Student: How does a nanobody grip a site that mixes a strand's polar backbone, greasy helix side chains and charged residues? The target is an archaeal KEOPS complex Pcc1-like subunit.

Target: MAGALEANSTIELTFRNFETARIVHDSLKPEELLPKGTRVEVKINLRKNNLSLDINAKDTAALRATINSFLRWVAVARDMTKV

Starting nanobody: QVQLQESGGGLVQAGGSLRLSCAASGGTSSLNVMAWFRQAPGKAREFAAGILLAIGDTDYEDSVKGRFTISRDNAKNTMYLQMNSLKPEDTAVYYCAASSVINIDDRRIASDYAYWGKGTQVTVSS

Tutor: It has to make up for the hydrogen bonds to water that binding removes, while fitting the site's shape and charge. All structures and binding changes here are computed, not measured. Numbering is sequential along each chain rather than by an antibody scheme. Every replacement is in the binder, and each mutant is compared with the parent sequence, the best design so far.

Student: In CDR3, S100 grazes target E12, I104 pairs backbones with target T14 and rests against F15 and V74, and D105 forms a salt bridge with target R78. Is S100I/I104E/D105N a worse binder than the parent sequence?

Tutor: Yes, it is predicted to bind worse, with no reliable pose. Putting a charge in a greasy spot or removing the salt bridge could each be responsible.

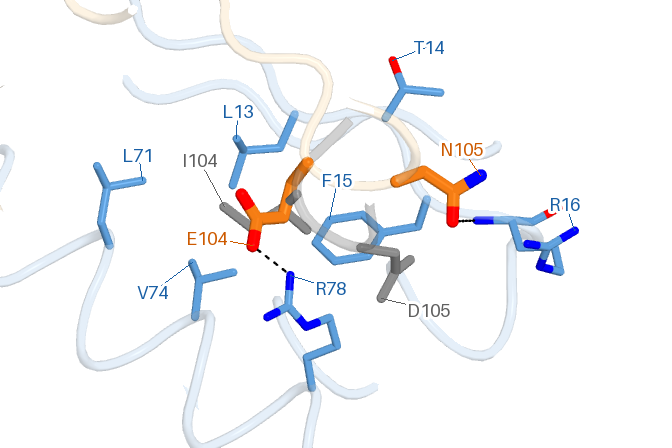
I104E/D105N near target F15, V74 and R78, with old side chains gray, new ones orange and target residues blue. Each close-up shows one of several predicted models, with close polar atoms joined by dashes; the text follows the consensus of the predictions, so the two can differ.

Student: I55 in CDR2 touches target I67, and V101 touches target E12 and T14. Does I55W/V101Q do anything to binding?

Tutor: Yes, it weakens predicted binding. The placement is uncertain, but tryptophan may be too bulky beside the helix.

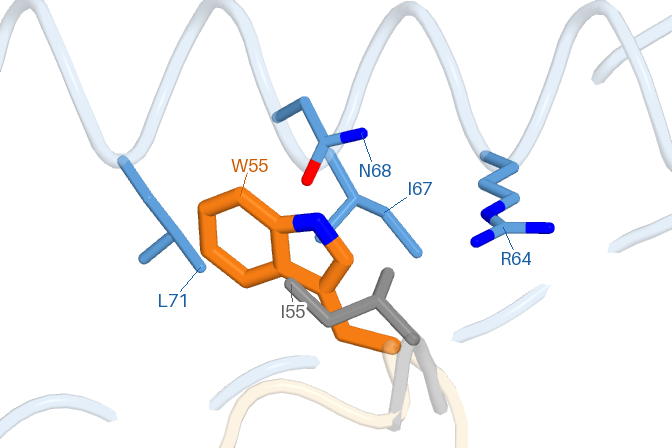
I55W overlaid on the parent's pose, near target I67 and N68.

Student: L52 brushes target L71, while I102 pairs backbones with target E12 and T14 and leans on L13. Which way does L52S/I102V push binding?

Tutor: Downward, in the model, with no trustworthy structure. Both replacements remove nonpolar surface, which may loosen the fit.

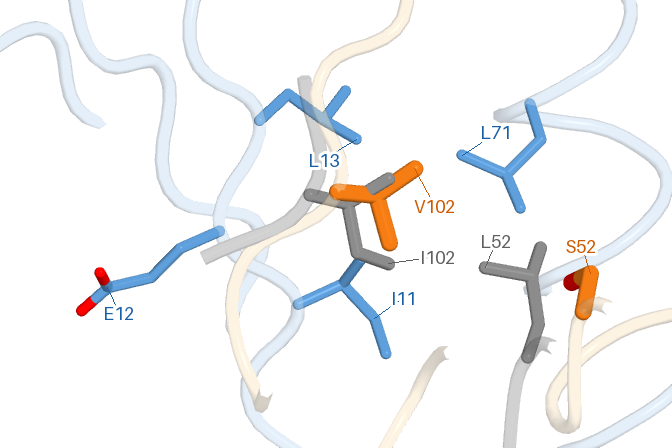
L52S/I102V near target L13 and L71.

Student: N32 in CDR1 hydrogen-bonds to the backbone of target T10, and I104 sits against target F15 and V74. Does N32Q/I104V make a worse binder?

Tutor: No, it is predicted to bind better, and both replacements carry forward. Q32 keeps the bond and reaches target I11, while V104 adds packing against target L13 and R78. Longer reach at one position and a neater fit at the other may both help.

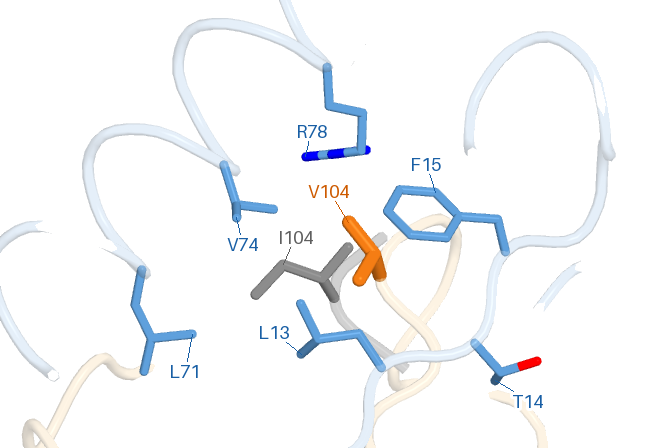
I104V among target L13, F15, V74 and R78.

Student: Beside that valine, N103 touches target T14, and D106 forms a salt bridge with target R16. Does N103S/V104Y/D106P affect binding at all?

Tutor: Yes, it greatly weakens modelled binding, and no clear pose emerges. Tyrosine may overfill the valine's space, while proline removes a charge and constrains the loop.

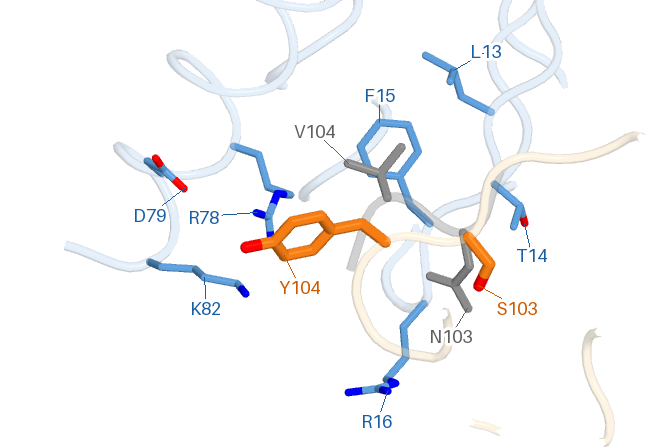
N103S/V104Y overlaid on the parent's pose, near target T14, F15 and R78.

Student: V101 and I102 lie along target E12 to T14, and D106 pairs with target R16. In which direction does V101L/I102V/D106S move binding?

Tutor: Downward, by prediction. Without dependable contacts, I can only suspect a poorer strand fit or the lost charge.

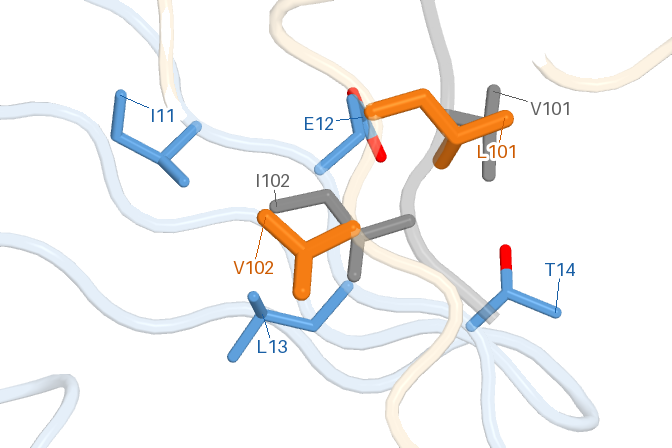
V101L/I102V beside target E12, L13 and T14.

Student: S100 only skims target E12. Is S100L worse than the parent sequence?

Tutor: No, it is predicted to bind far better, and it is kept. L100 still hardly meets E12, so its own contacts don't explain the gain. Elsewhere, Q32 gains packing and a hydrogen bond at target E12, V101 loses its E12 contact, and I55 gains a backbone hydrogen bond to target R64. Leucine may help by settling the loops.

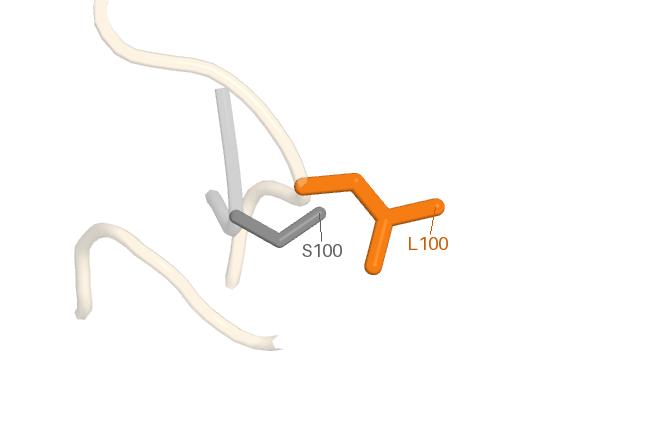
S100L, with no target residue close enough to draw.

Student: V101 now rests against target T14. Does V101T do anything to binding?

Tutor: Not really, it is predicted to be neutral, so the parent sequence stays. T101 hydrogen-bonds to target T14 and the backbone of E12 and T14, but I55 loses contact with target N68, and N103 with T14. The new bonds may only repay those losses and the cost of shedding water.

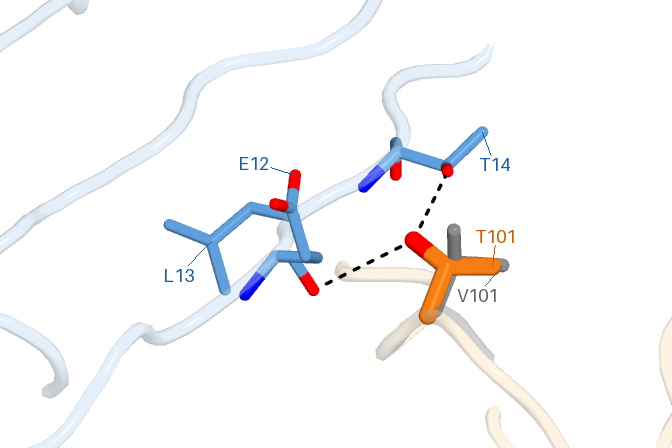
V101T beside target E12, L13 and T14.

Student: L100 grazes target E12, and I102 lies against target L13. Where does L100S/I102E push binding?

Tutor: Steeply downward in the model, leaving no credible pose. It undoes the helpful leucine and probably puts a charge against a nonpolar neighbor.

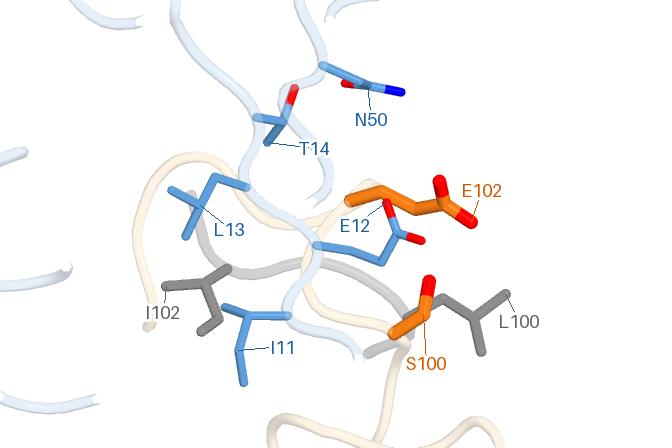
L100S/I102E overlaid on the parent's pose, near target E12 and L13.

Student: I55 touches target I67, N68 and L71, N103 touches target T14, and D105 bonds to the backbone of target R16. Is I55L/N103S/D105V a worse binder?

Tutor: Yes, far worse by prediction, with its placement unresolved. Losing aspartate near the target's arginines is a plausible cause, though it isn't isolated.

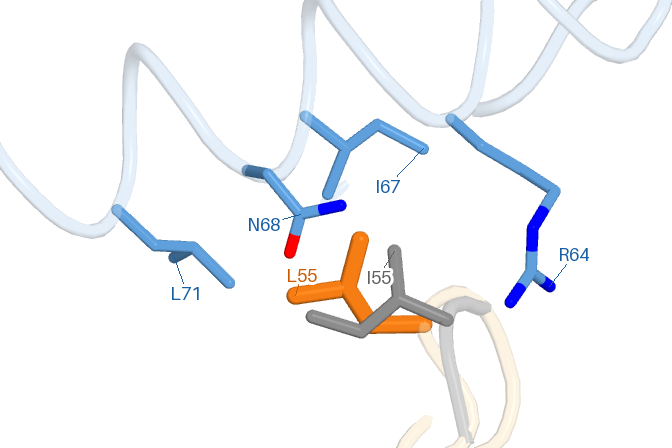
I55L overlaid on the parent's pose, near target I67, N68 and L71.

Student: I102 pairs with the target strand, and N103 touches its T14. Does I102S/N103P change binding?

Tutor: Yes, computed binding is much weaker, with no settled pose. Serine gives up nonpolar bulk, and proline may distort the backbone needed for pairing.

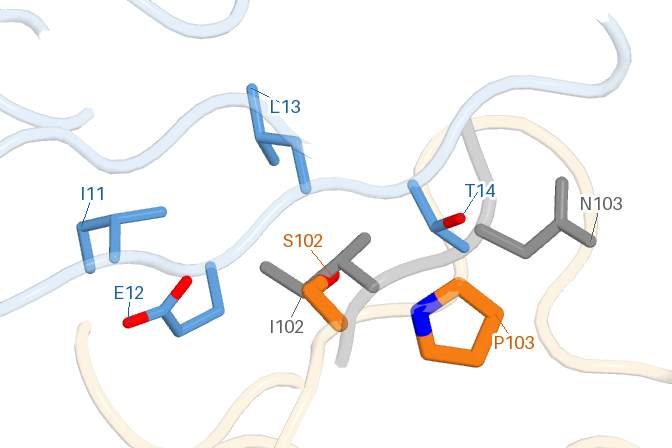
I102S/N103P overlaid on the parent's pose, along target I11 to T14.

Student: Given I102's contact with target L13, which way does I102V alone push binding?

Tutor: Downward, the model says. V102 keeps both the backbone pairing and the L13 contact, so no lost interaction explains it. Being one carbon smaller, it may fill the space less well.

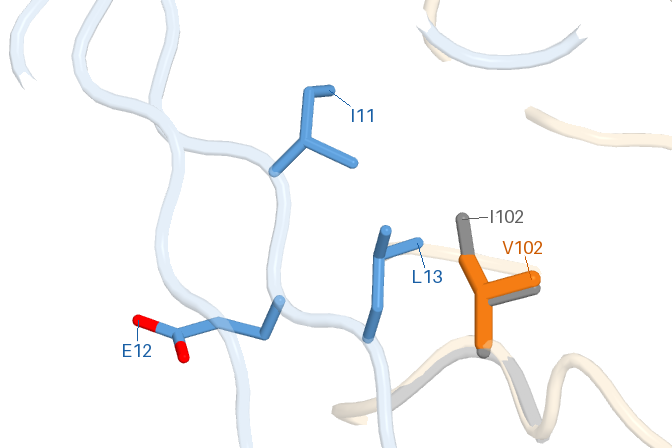
I102V beside target I11, E12 and L13.

Student: With L100 skimming target E12 and I102 against target L13, is L100F/I102M worse than the parent sequence?

Tutor: Yes, it is predicted to bind far worse, and its contacts are uncertain. Methionine lacks the branching that favors a strand, and phenylalanine may crowd the loop.

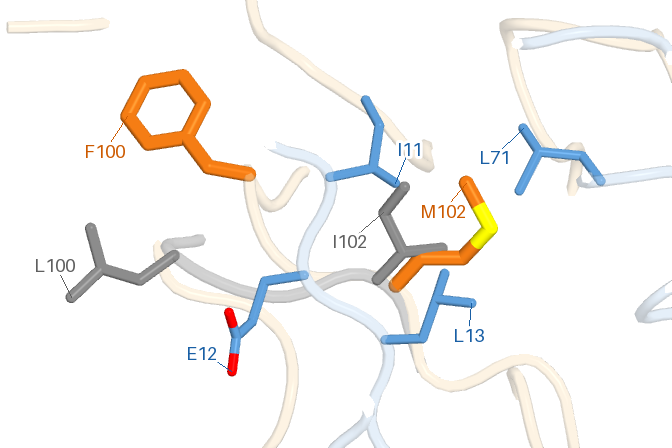
L100F/I102M near target E12, L13 and L71.

Student: Q32 bonds to the target backbone at T10 and E12, while N103 and D105 touch target T14 and R16, respectively. Does Q32S/N103F/D105Y have any effect?

Tutor: Yes, it sharply weakens predicted binding and gives no convincing pose. Serine may be too short to reach, and the aromatic rings may fit poorly where small polar groups sit.

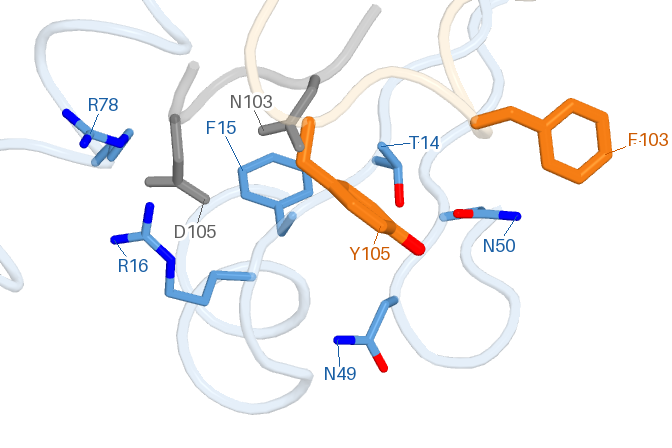
N103F/D105Y overlaid on the parent's pose, near target T14, R16 and R78.

Student: A110 has no lasting contact with the target. In which direction does A110P push binding?

Tutor: Nowhere; predicted binding stays about the same, and the parent sequence stands. Proline makes no steady contact either, which may be why it is tolerated, although I55 loses its bond to target R64.

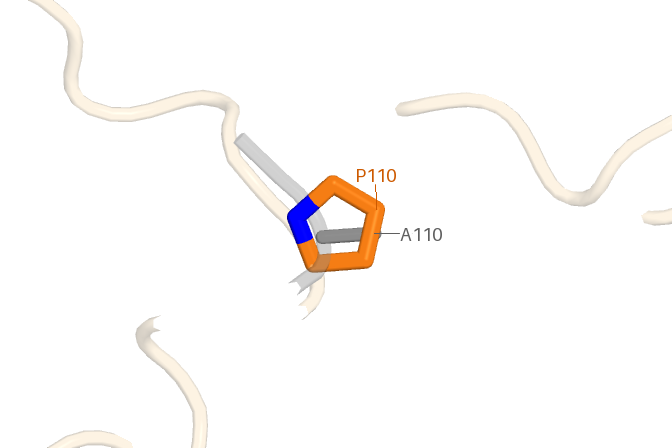
A110P, with no target residue near enough to show.

Student: V101 touches target T14, and V104 nestles among target L13, F15, V74 and R78. Is V101T/V104I a worse binder?

Tutor: Yes, far worse in the model. I104 lacks the L13 contact, and T101 bonds to T14 but not to the target backbone, though D105 gains a salt bridge with target R16. Since V101T alone is neutral, isoleucine is the likely culprit, perhaps nudging the paired strand out of place.

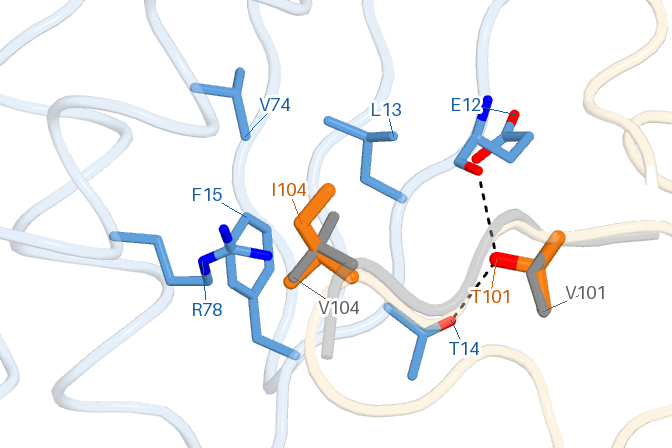
V101T/V104I near target L13, T14, F15 and V74.

Student: I55 lies against target I67, N68 and L71, V101 touches target T14, and R107 has no steady partner on the target. Does I55N/V101T/R107W do anything to binding?

Tutor: Yes, it strengthens predicted binding, and all three are kept. N55 trades helix packing for a hydrogen bond to target N68, and T101 bonds to the target strand. D105 swaps its backbone bond and packing at target R16 for a salt bridge, while W107 finds no regular contact. A polar match to N68 may help, but no single replacement can take the credit.

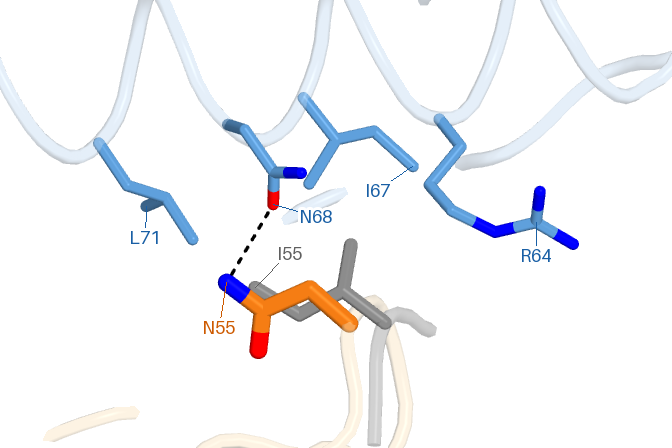
I55N near target R64, I67, N68 and L71.

Student: D105 now forms salt bridges with target R16 and R78. Which way does D105P push binding?

Tutor: Far downward, by prediction, with no reliable structure. Proline cannot form either bridge and may also bend the loop.

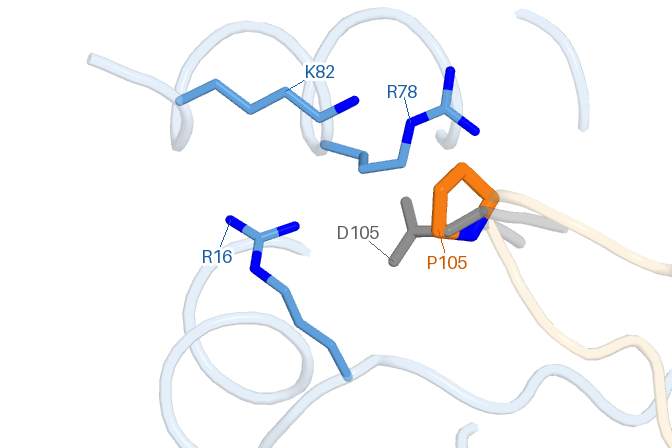
D105P overlaid on the parent's pose, near target R16, R78 and K82.

Student: Which design comes out best overall?

Tutor: The one carrying N32Q/I55N/S100L/V101T/I104V/R107W. It is predicted to bind far better than the start, with a confidently modelled interface.

Final nanobody: QVQLQESGGGLVQAGGSLRLSCAASGGTSSLQVMAWFRQAPGKAREFAAGILLANGDTDYEDSVKGRFTISRDNAKNTMYLQMNSLKPEDTAVYYCAASLTINVDDWRIASDYAYWGKGTQVTVSS

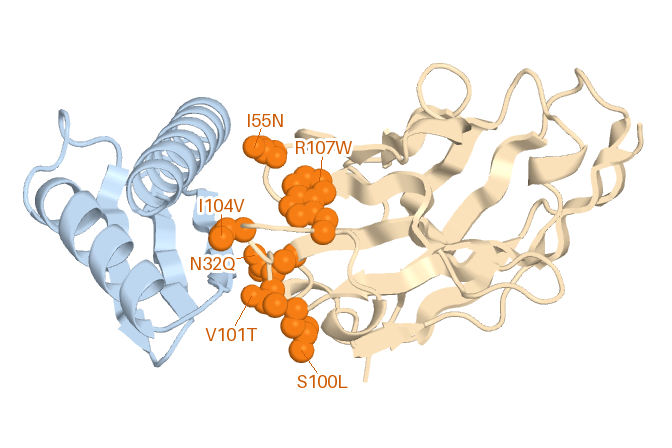
The whole final complex, with the target pale blue, the binder pale orange and side chains that differ from the start as orange spheres.

Student: So what does this target want from a binder?

Tutor: The predictions favor a CDR3 that pairs its backbone with target E12 and T14 through closely sized, branched nonpolar residues: isoleucine at 102 against target L13, and valine at 104 against target L13, F15 and R78. They also favor leucine at 100, apparently for an indirect reason, and aspartate at 105 facing target R16 and R78.

Around that core, the best model has glutamine at 32 and threonine at 101 bonding to the target strand, with A54 against target I67 and asparagine at 55 bonding to target N68. Those three polar replacements show gains only in combinations, so their separate worth is less certain.

The predictions argue against shrinking 102, enlarging 104 or putting proline at 105. On the weaker evidence of combined replacements, they also discourage a charge at 102 or 104 and proline at 103 or 106.